The target was a DUF3095 domain-containing protein from Mesorhizobium.

Target sequence: MLLALDDAISSAVLAGRAADAEIFGVIDLTSKIEARIGAISLGRAIQFVANASVLGYDVRGAMVLYGDPGTPSLRIWDCEHLWAQYAGALLEP

Starting nanobody, numbered sequentially along the chain: QVQLQESGGGLVQAGGSLRLSCTTSGFTSSILLVSWFRQAPGEEREFVGAIQAIPEKTDYADSVKGRFTISRDNAKNTFYLQMNSLKTEDTAVYYCAALVLATGPKLTEESYNYWGQGTQVTVSS

Backbone model:
Amino acid sequence: MLLALDDAISSAVLAGRAADAEIFGVIDLTSKIEARIGAISLGRAIQFVANASVLGYDVRGAMVLYGDPGTPSLRIWDCEHLWAQYAGALLEP
Amino acid sequence: QVQLQESGGGLVQAGGSLRLSCTTSGFTSSILLVSWFRQAPGEEREFVGAIQAIPEKTDYADSVKGRFTISRDNAKNTFYLQMNSLKTEDTAVYYCAALVLATGPKLTEESYNYWGQGTQVTVSS
């Protein structure tokens, strides 16, 4: 069940989509340890979290860190909503 | 959109080596996974191996493990399949395929969003 995402969050994410983000809390189901994912663009990070379960990751605890210090992280539901609504726009330069 | 083109196929004697290339264009930074498949005449297409972009890791079918290696060159937007110790049973058309967006809960052939047209590899005895 998808919840509507705050317009302010969507706007900030789209504006910052090319800037670096970090992903935490993704578990590789084969090794059963947290996947080490380096800094990648915010749009790419959202894409990964929204799609990585098919690649054998547990993304239920995922957090995407972006923006200025103190910015609330994106969770799995945020990434699923953003990817479903914006997909290709998130990856545009 | 992503476009894929295989090259490097040909005729090679058993025990030999061959390197296939999969050149990508379009939103190549959006690729999550590149996989190689092969299809021999009269057979179903089979998985050969894959390279995941983020985090980078590879996986191989048991029949090719230890003989085939997948790698990439980001500067050239190209993925490689290095095939060593080739056997006549490796004869097939080889395809590369790219995943950008999952459309279901499991990874199947239908999950891949883009496919190349294939390149023939023939291994003679």

All structures and binding outcomes here were computed, with no measurements behind them.

The first step made two replacements in the binder's CDR3, G104→L + K106→T. Under this pair, predicted binding to the target was worse. G104 and K106 had only grazed target V54, yet the variant could not be placed on the target with confidence. The loop may have needed glycine's flexibility or lysine's charge, but the effects could not be separated. The starting design remained the template, the best design so far and the basis for the next step.

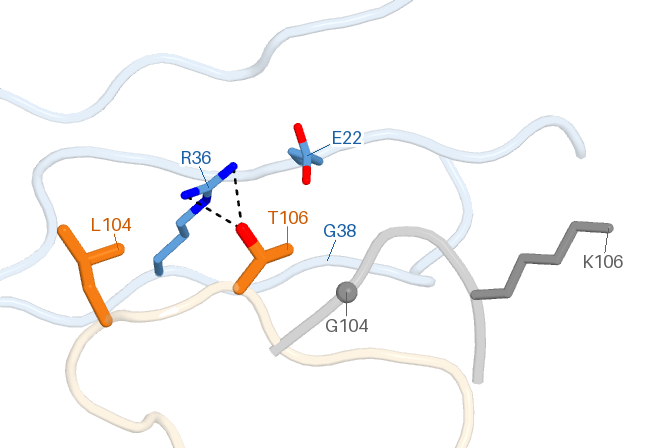
G104→L + K106→T near target E22, R36 and G38, with the old binder laid onto the new pose, old side chains in gray, new ones in orange and target residues in blue. Throughout, dashed lines are the polar contacts of just the one model drawn; the discussion ignores those that don't recur across predictions.

F27→L + G104→K, in CDR1 and CDR3 respectively, appeared beneficial to predicted binding. F27 had made no consistent contact, whereas L27 lightly touched target G88 and L91. K104 brushed target V54 much as glycine had. Leucine may have fitted the edge of the interface better, and lysine generally suits an exposed position, but such faint contacts did not reveal which replacement mattered. Both were carried into the new template.

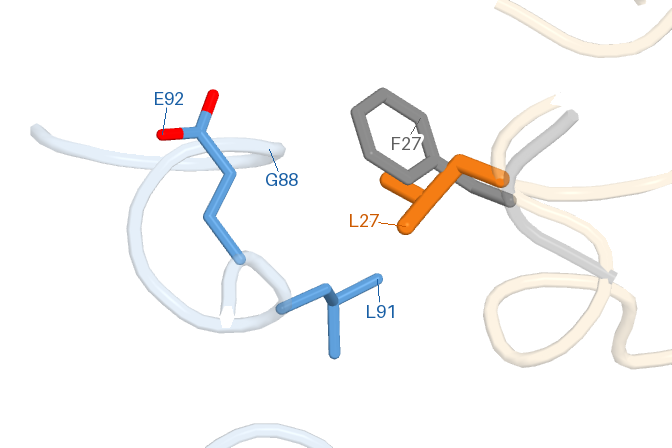
Binder F27→L with target G88, L91 and E92.

With the template as the baseline, S30→T in CDR1 lowered predicted affinity for the target. The backbone of S30 had hydrogen-bonded to target Q47. T30 kept that bond, added a backbone bond to target R44 and rested against target L91. These apparent gains did not explain the result, although threonine's branch next to the backbone might have strained the loop. Serine was retained.

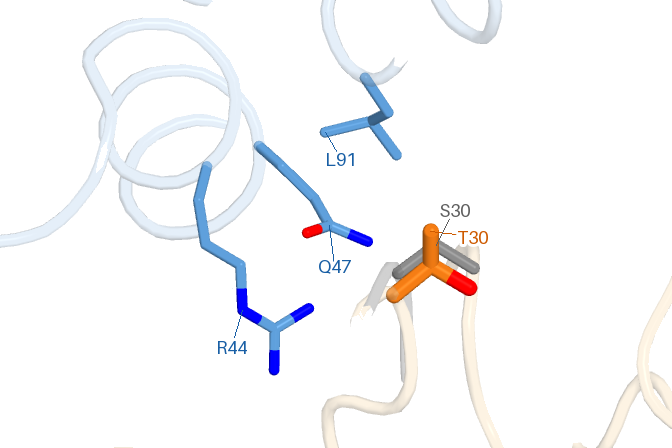
Binder S30→T with target R44, Q47 and L91.

Upon S29→T + K57→R, the complex was predicted to form less readily. In CDR1, T29 preserved the backbone hydrogen bond to target R44. In CDR2, R57 preserved the salt bridge to target D28, while also bonding to the backbone of target L55 and lying against target Y57. Both replacements conserved the original chemistry, and the contacts offered no clear reason for the decline. Neither entered the template.

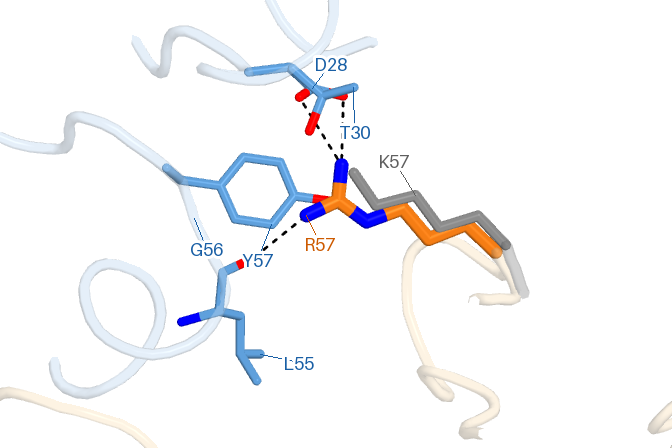
Binder K57→R with target D28, L55 and Y57.

The L32→Y variant's modelled grip on the target was far looser than before. L32, in CDR1, had nestled against Q47 and N51 on a target helix, and with tyrosine no reliable binding arrangement emerged. A longer, rigid aromatic side chain probably did not fit the space that leucine occupied. The template was unchanged.

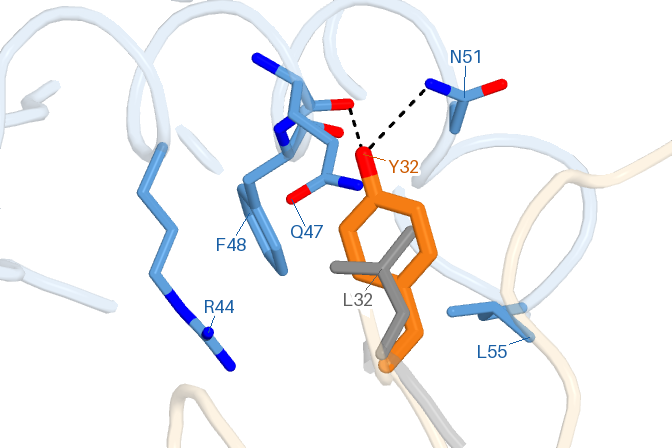
Binder L32→Y with target R44, Q47, F48, N51 and L55.

Predicted binding after L32→P was far weaker. Leucine's packing against target Q47 and N51 again gave way to an uncertain placement of the binder. Excess bulk was an unlikely cause here, since proline is smaller. Its ring, however, restricts the backbone and lacks leucine's reach, so it may have distorted CDR1 while leaving the helix surface uncovered. L32 stayed.

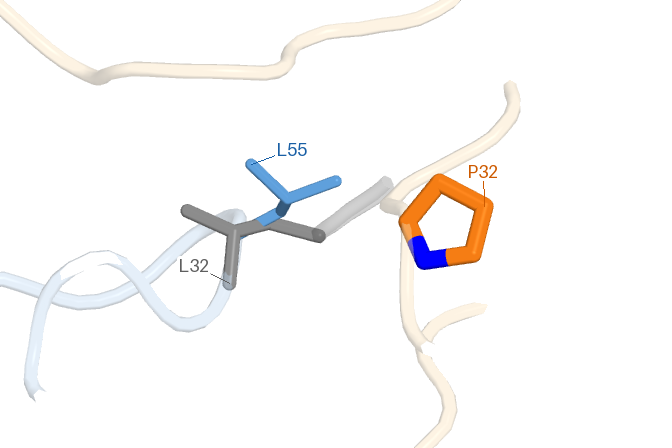
Binder L32→P near target L55, with the old binder laid onto the new pose.

Under P105→S + L107→P, both in CDR3, computed binding was much worse. P105 had skimmed target V54 and L107 had packed against it, whereas the variant had no dependable position on the target. Removing one proline and introducing another plausibly reshaped the loop, and a hydrophobic side chain was lost as well. Neither replacement could be blamed alone, and both were discarded.

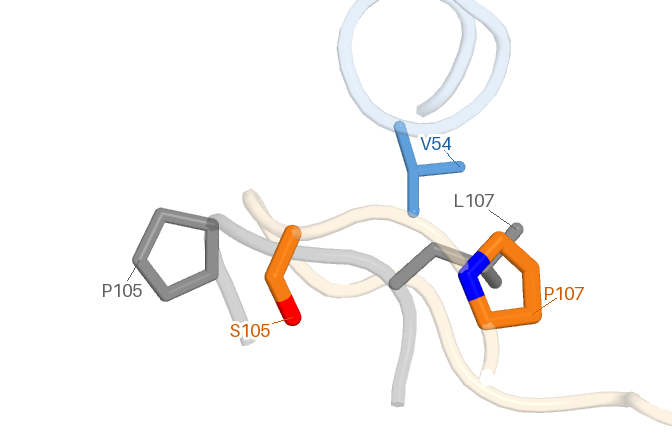
Binder P105→S + L107→P with target V54.

I54→F in CDR2 appeared detrimental to predicted binding. In the template, I54 lay against target R44 and F48. Phenylalanine kept those contacts and also reached target I40, but binder L107 lost its packing against target V54. The larger ring may have shifted the binder enough to gain contact in one loop at the expense of another. The template kept isoleucine.

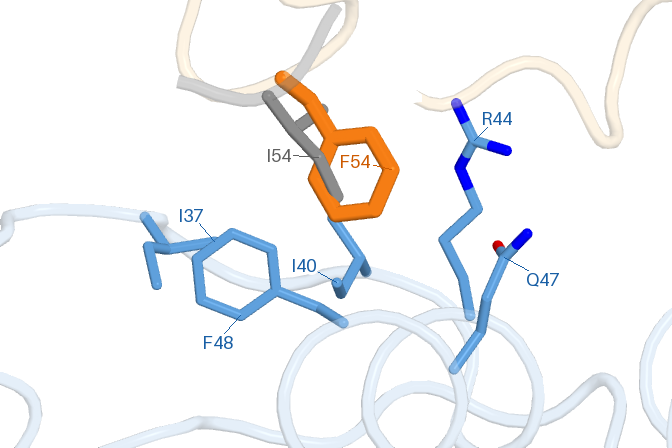
Binder I54→F with target I37, I40, R44, Q47 and F48.

Relative to the template, K104→Y in CDR3 lowered the expected affinity. Lysine had made only glancing contact with target V54, and the tyrosine variant could not be docked with any certainty. At this peripheral position, a flexible charged side chain was perhaps easier to accommodate than an aromatic ring with little to bury itself against. K104 was retained.

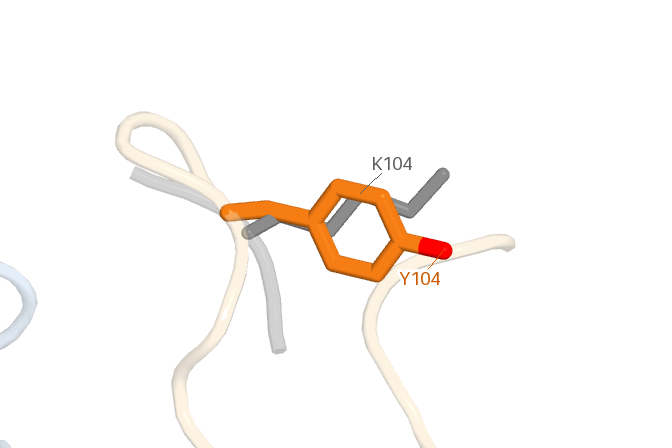
Binder K104→Y, with no target residue close enough to be drawn.

Upon P105→L in CDR3, the modelled complex formed less readily. Leucine, like proline, only brushed target V54, so the larger hydrophobic side chain brought no additional packing. Proline's contribution may instead have been to hold the loop in shape, a reading also compatible with the earlier variant that contained S105. The template remained as it was.

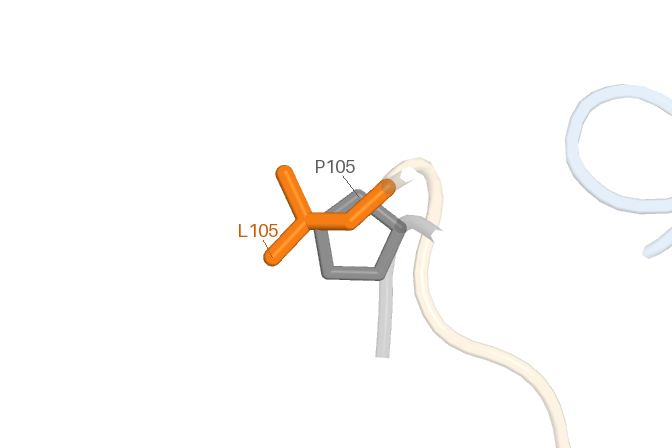
Binder P105→L, with no target residue near enough to appear.

The I31→W + L32→Q variant's predicted hold on the target was much looser than the template's. Within CDR1, the backbone of I31 had hydrogen-bonded to target R44, and L32 had leaned on target Q47 and N51. Afterward, no trustworthy binding geometry was found. Tryptophan's bulk could have displaced the backbone, and glutamine could have been too polar to stand in for leucine, but the pair left this unresolved. Both were set aside.

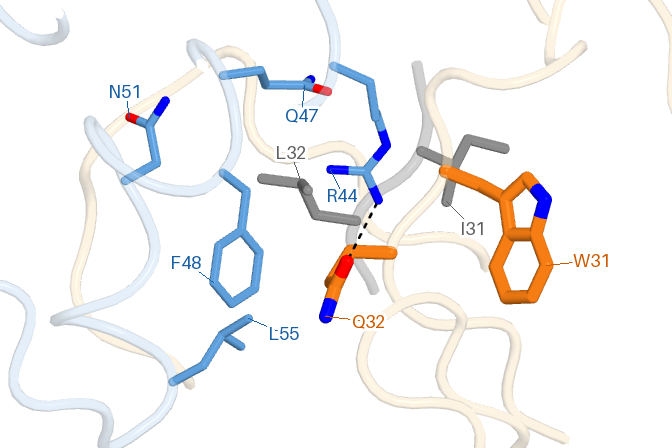
Binder I31→W + L32→Q with target R44, Q47, F48 and N51.

Computed binding after S29→W was far weaker. This CDR1 serine had engaged target R44 through a backbone hydrogen bond, and with tryptophan the binder's placement became uncertain. A backbone contact still requires room for the attached side chain. Threonine had earlier preserved the bond, whereas the much larger indole probably prevented so close an approach. S29 stayed in the template.

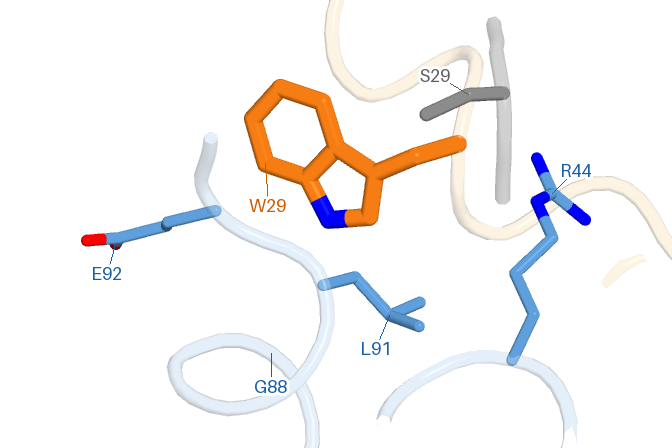
Binder S29→W with target R44, G88, L91 and E92.

Under L32→N + L99→I, binding was predicted to be far worse. L32 in CDR1 had packed against target Q47 and N51, while L99 in CDR3 had lightly touched target V54 and L55. The variant yielded no convincing complex. Losing leucine to a short, polar asparagine was a plausible cause, given the other results at position 32, although a contribution from I99 could not be excluded. Neither replacement was kept.

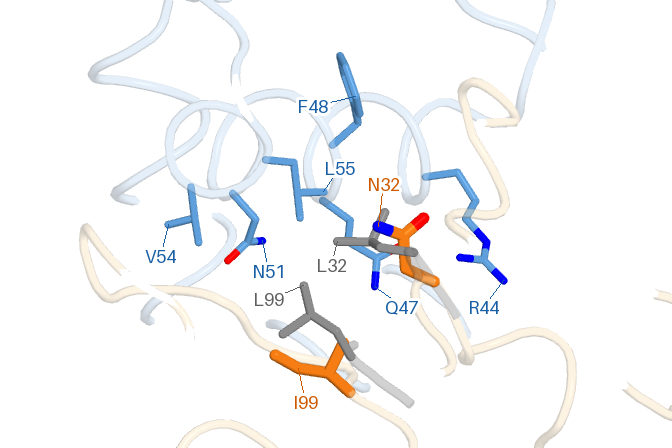
Binder L32→N + L99→I with target Q47, N51, V54 and L55.

P55→I in CDR2 appeared beneficial to modelled binding. Isoleucine lay against the same target residues as proline had, I37, F48 and Y57. Elsewhere, binder Q52 gained a hydrogen bond to the backbone of target L55, and binder A102 ceased to pack against target N51. The branched aliphatic side chain may have filled this hydrophobic patch better, or removing proline's constraint may have let CDR2 settle. I55 became part of the template.

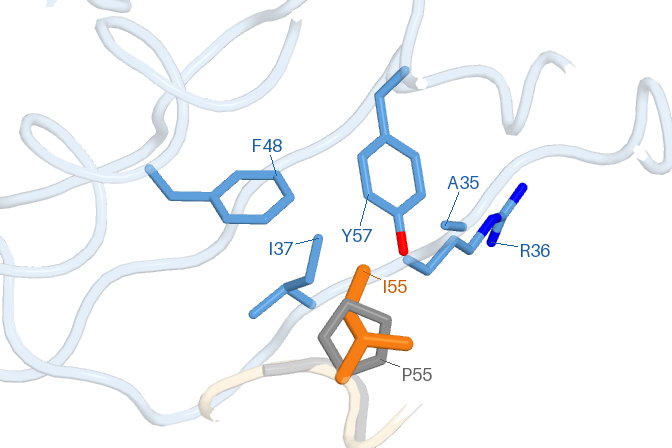
Binder P55→I with target I37, F48 and Y57.

With that template as the baseline, L101→S in CDR3 greatly raised predicted affinity. Leucine had simply rested on target W83. Serine stayed in contact with it and added a hydrogen bond, while the backbone of binder S30 regained the bond to target R44 seen in the starting design. Tryptophan is mostly hydrophobic, but its ring NH can donate a hydrogen bond to a hydroxyl. A small polar partner may thus have suited W83 and allowed closer seating of the binder. S101 was carried forward.

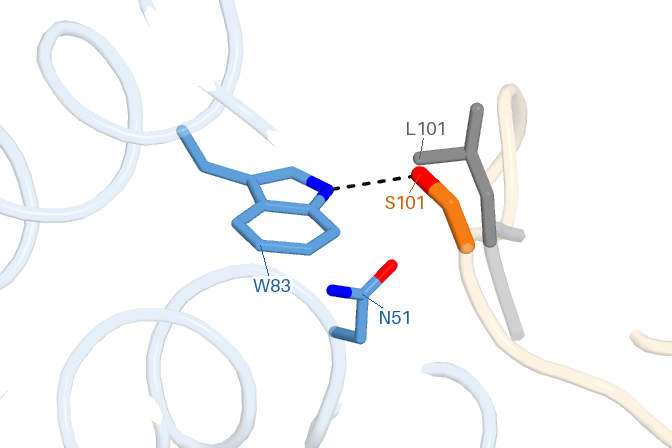
Binder L101→S with target N51 and W83.

Upon L107→I in CDR3, the complex was expected to form far less readily. In this template L107 only grazed target V54. Isoleucine packed against target V54 and L55, but the backbone bond from binder S30 to target R44 disappeared. Moving the side chain's branch closer to the backbone may have altered CDR3 and tilted the binder, at a cost to CDR1. Leucine was retained.

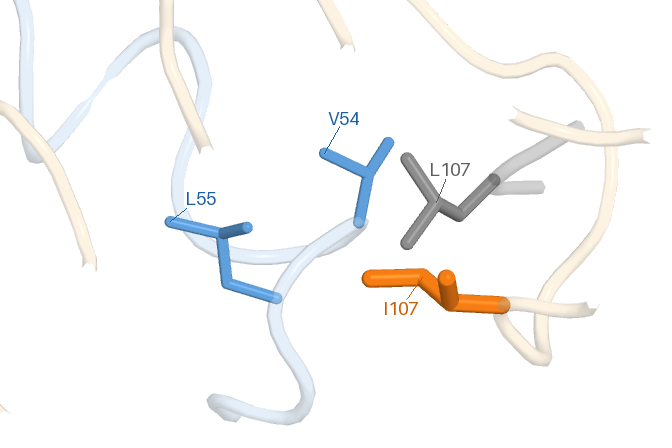
Binder L107→I with target V54 and L55.

The best design overall carried F27→L + P55→I + L101→S + G104→K. It was predicted to bind far better than the starting nanobody, and its interface was modelled with confidence.

Final sequence: QVQLQESGGGLVQAGGSLRLSCTTSGLTSSILLVSWFRQAPGEEREFVGAIQAIIEKTDYADSVKGRFTISRDNAKNTFYLQMNSLKTEDTAVYYCAALVSATKPKLTEESYNYWGQGTQVTVSS

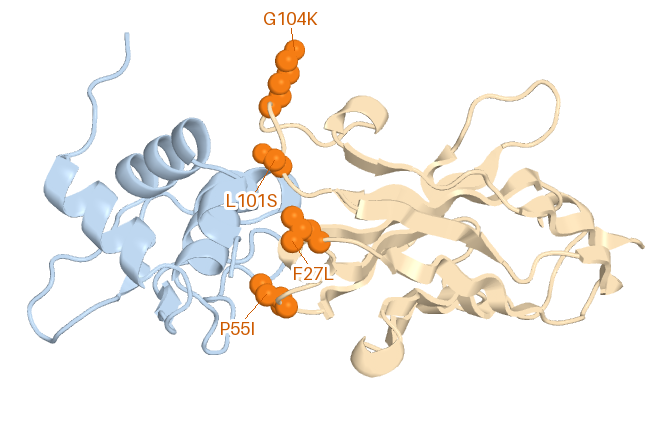
The whole final complex, with the target in pale blue, the binder in pale orange and the side chains that differ from the start as orange spheres.

Taken together, the predictions favored a binder that met the target's helical R44, Q47 and N51 with backbone hydrogen bonds, supplied by S29, S30 and I31 in CDR1 and by V100 and A102 in CDR3. Small serines were preferred at binder positions 29 and 30. Leucine was preferred at 32, against target Q47, F48 and N51, and every variant with an aromatic, proline or amide residue there fared far worse. Beside it, binder L33 covered target L55.

In CDR2, the predictions favored medium-sized aliphatic side chains, with I54 against target R44 and F48, and I55 against target I37, F48 and Y57. Polar contacts flanked them, from binder Q52 to target Y57 and the L55 backbone, and from binder K57 to target D28. In CDR3, they favored a small hydroxyl side chain at 101 facing target W83, lysine over tyrosine at 104, proline at 105 and leucine at 107.

The choices to avoid were large aromatics at binder positions 29, 32, 54 and 104, and branching next to the backbone at 30 and 107. Extra local contact was by itself a poor guide to predicted affinity, particularly when another loop lost a contact in exchange.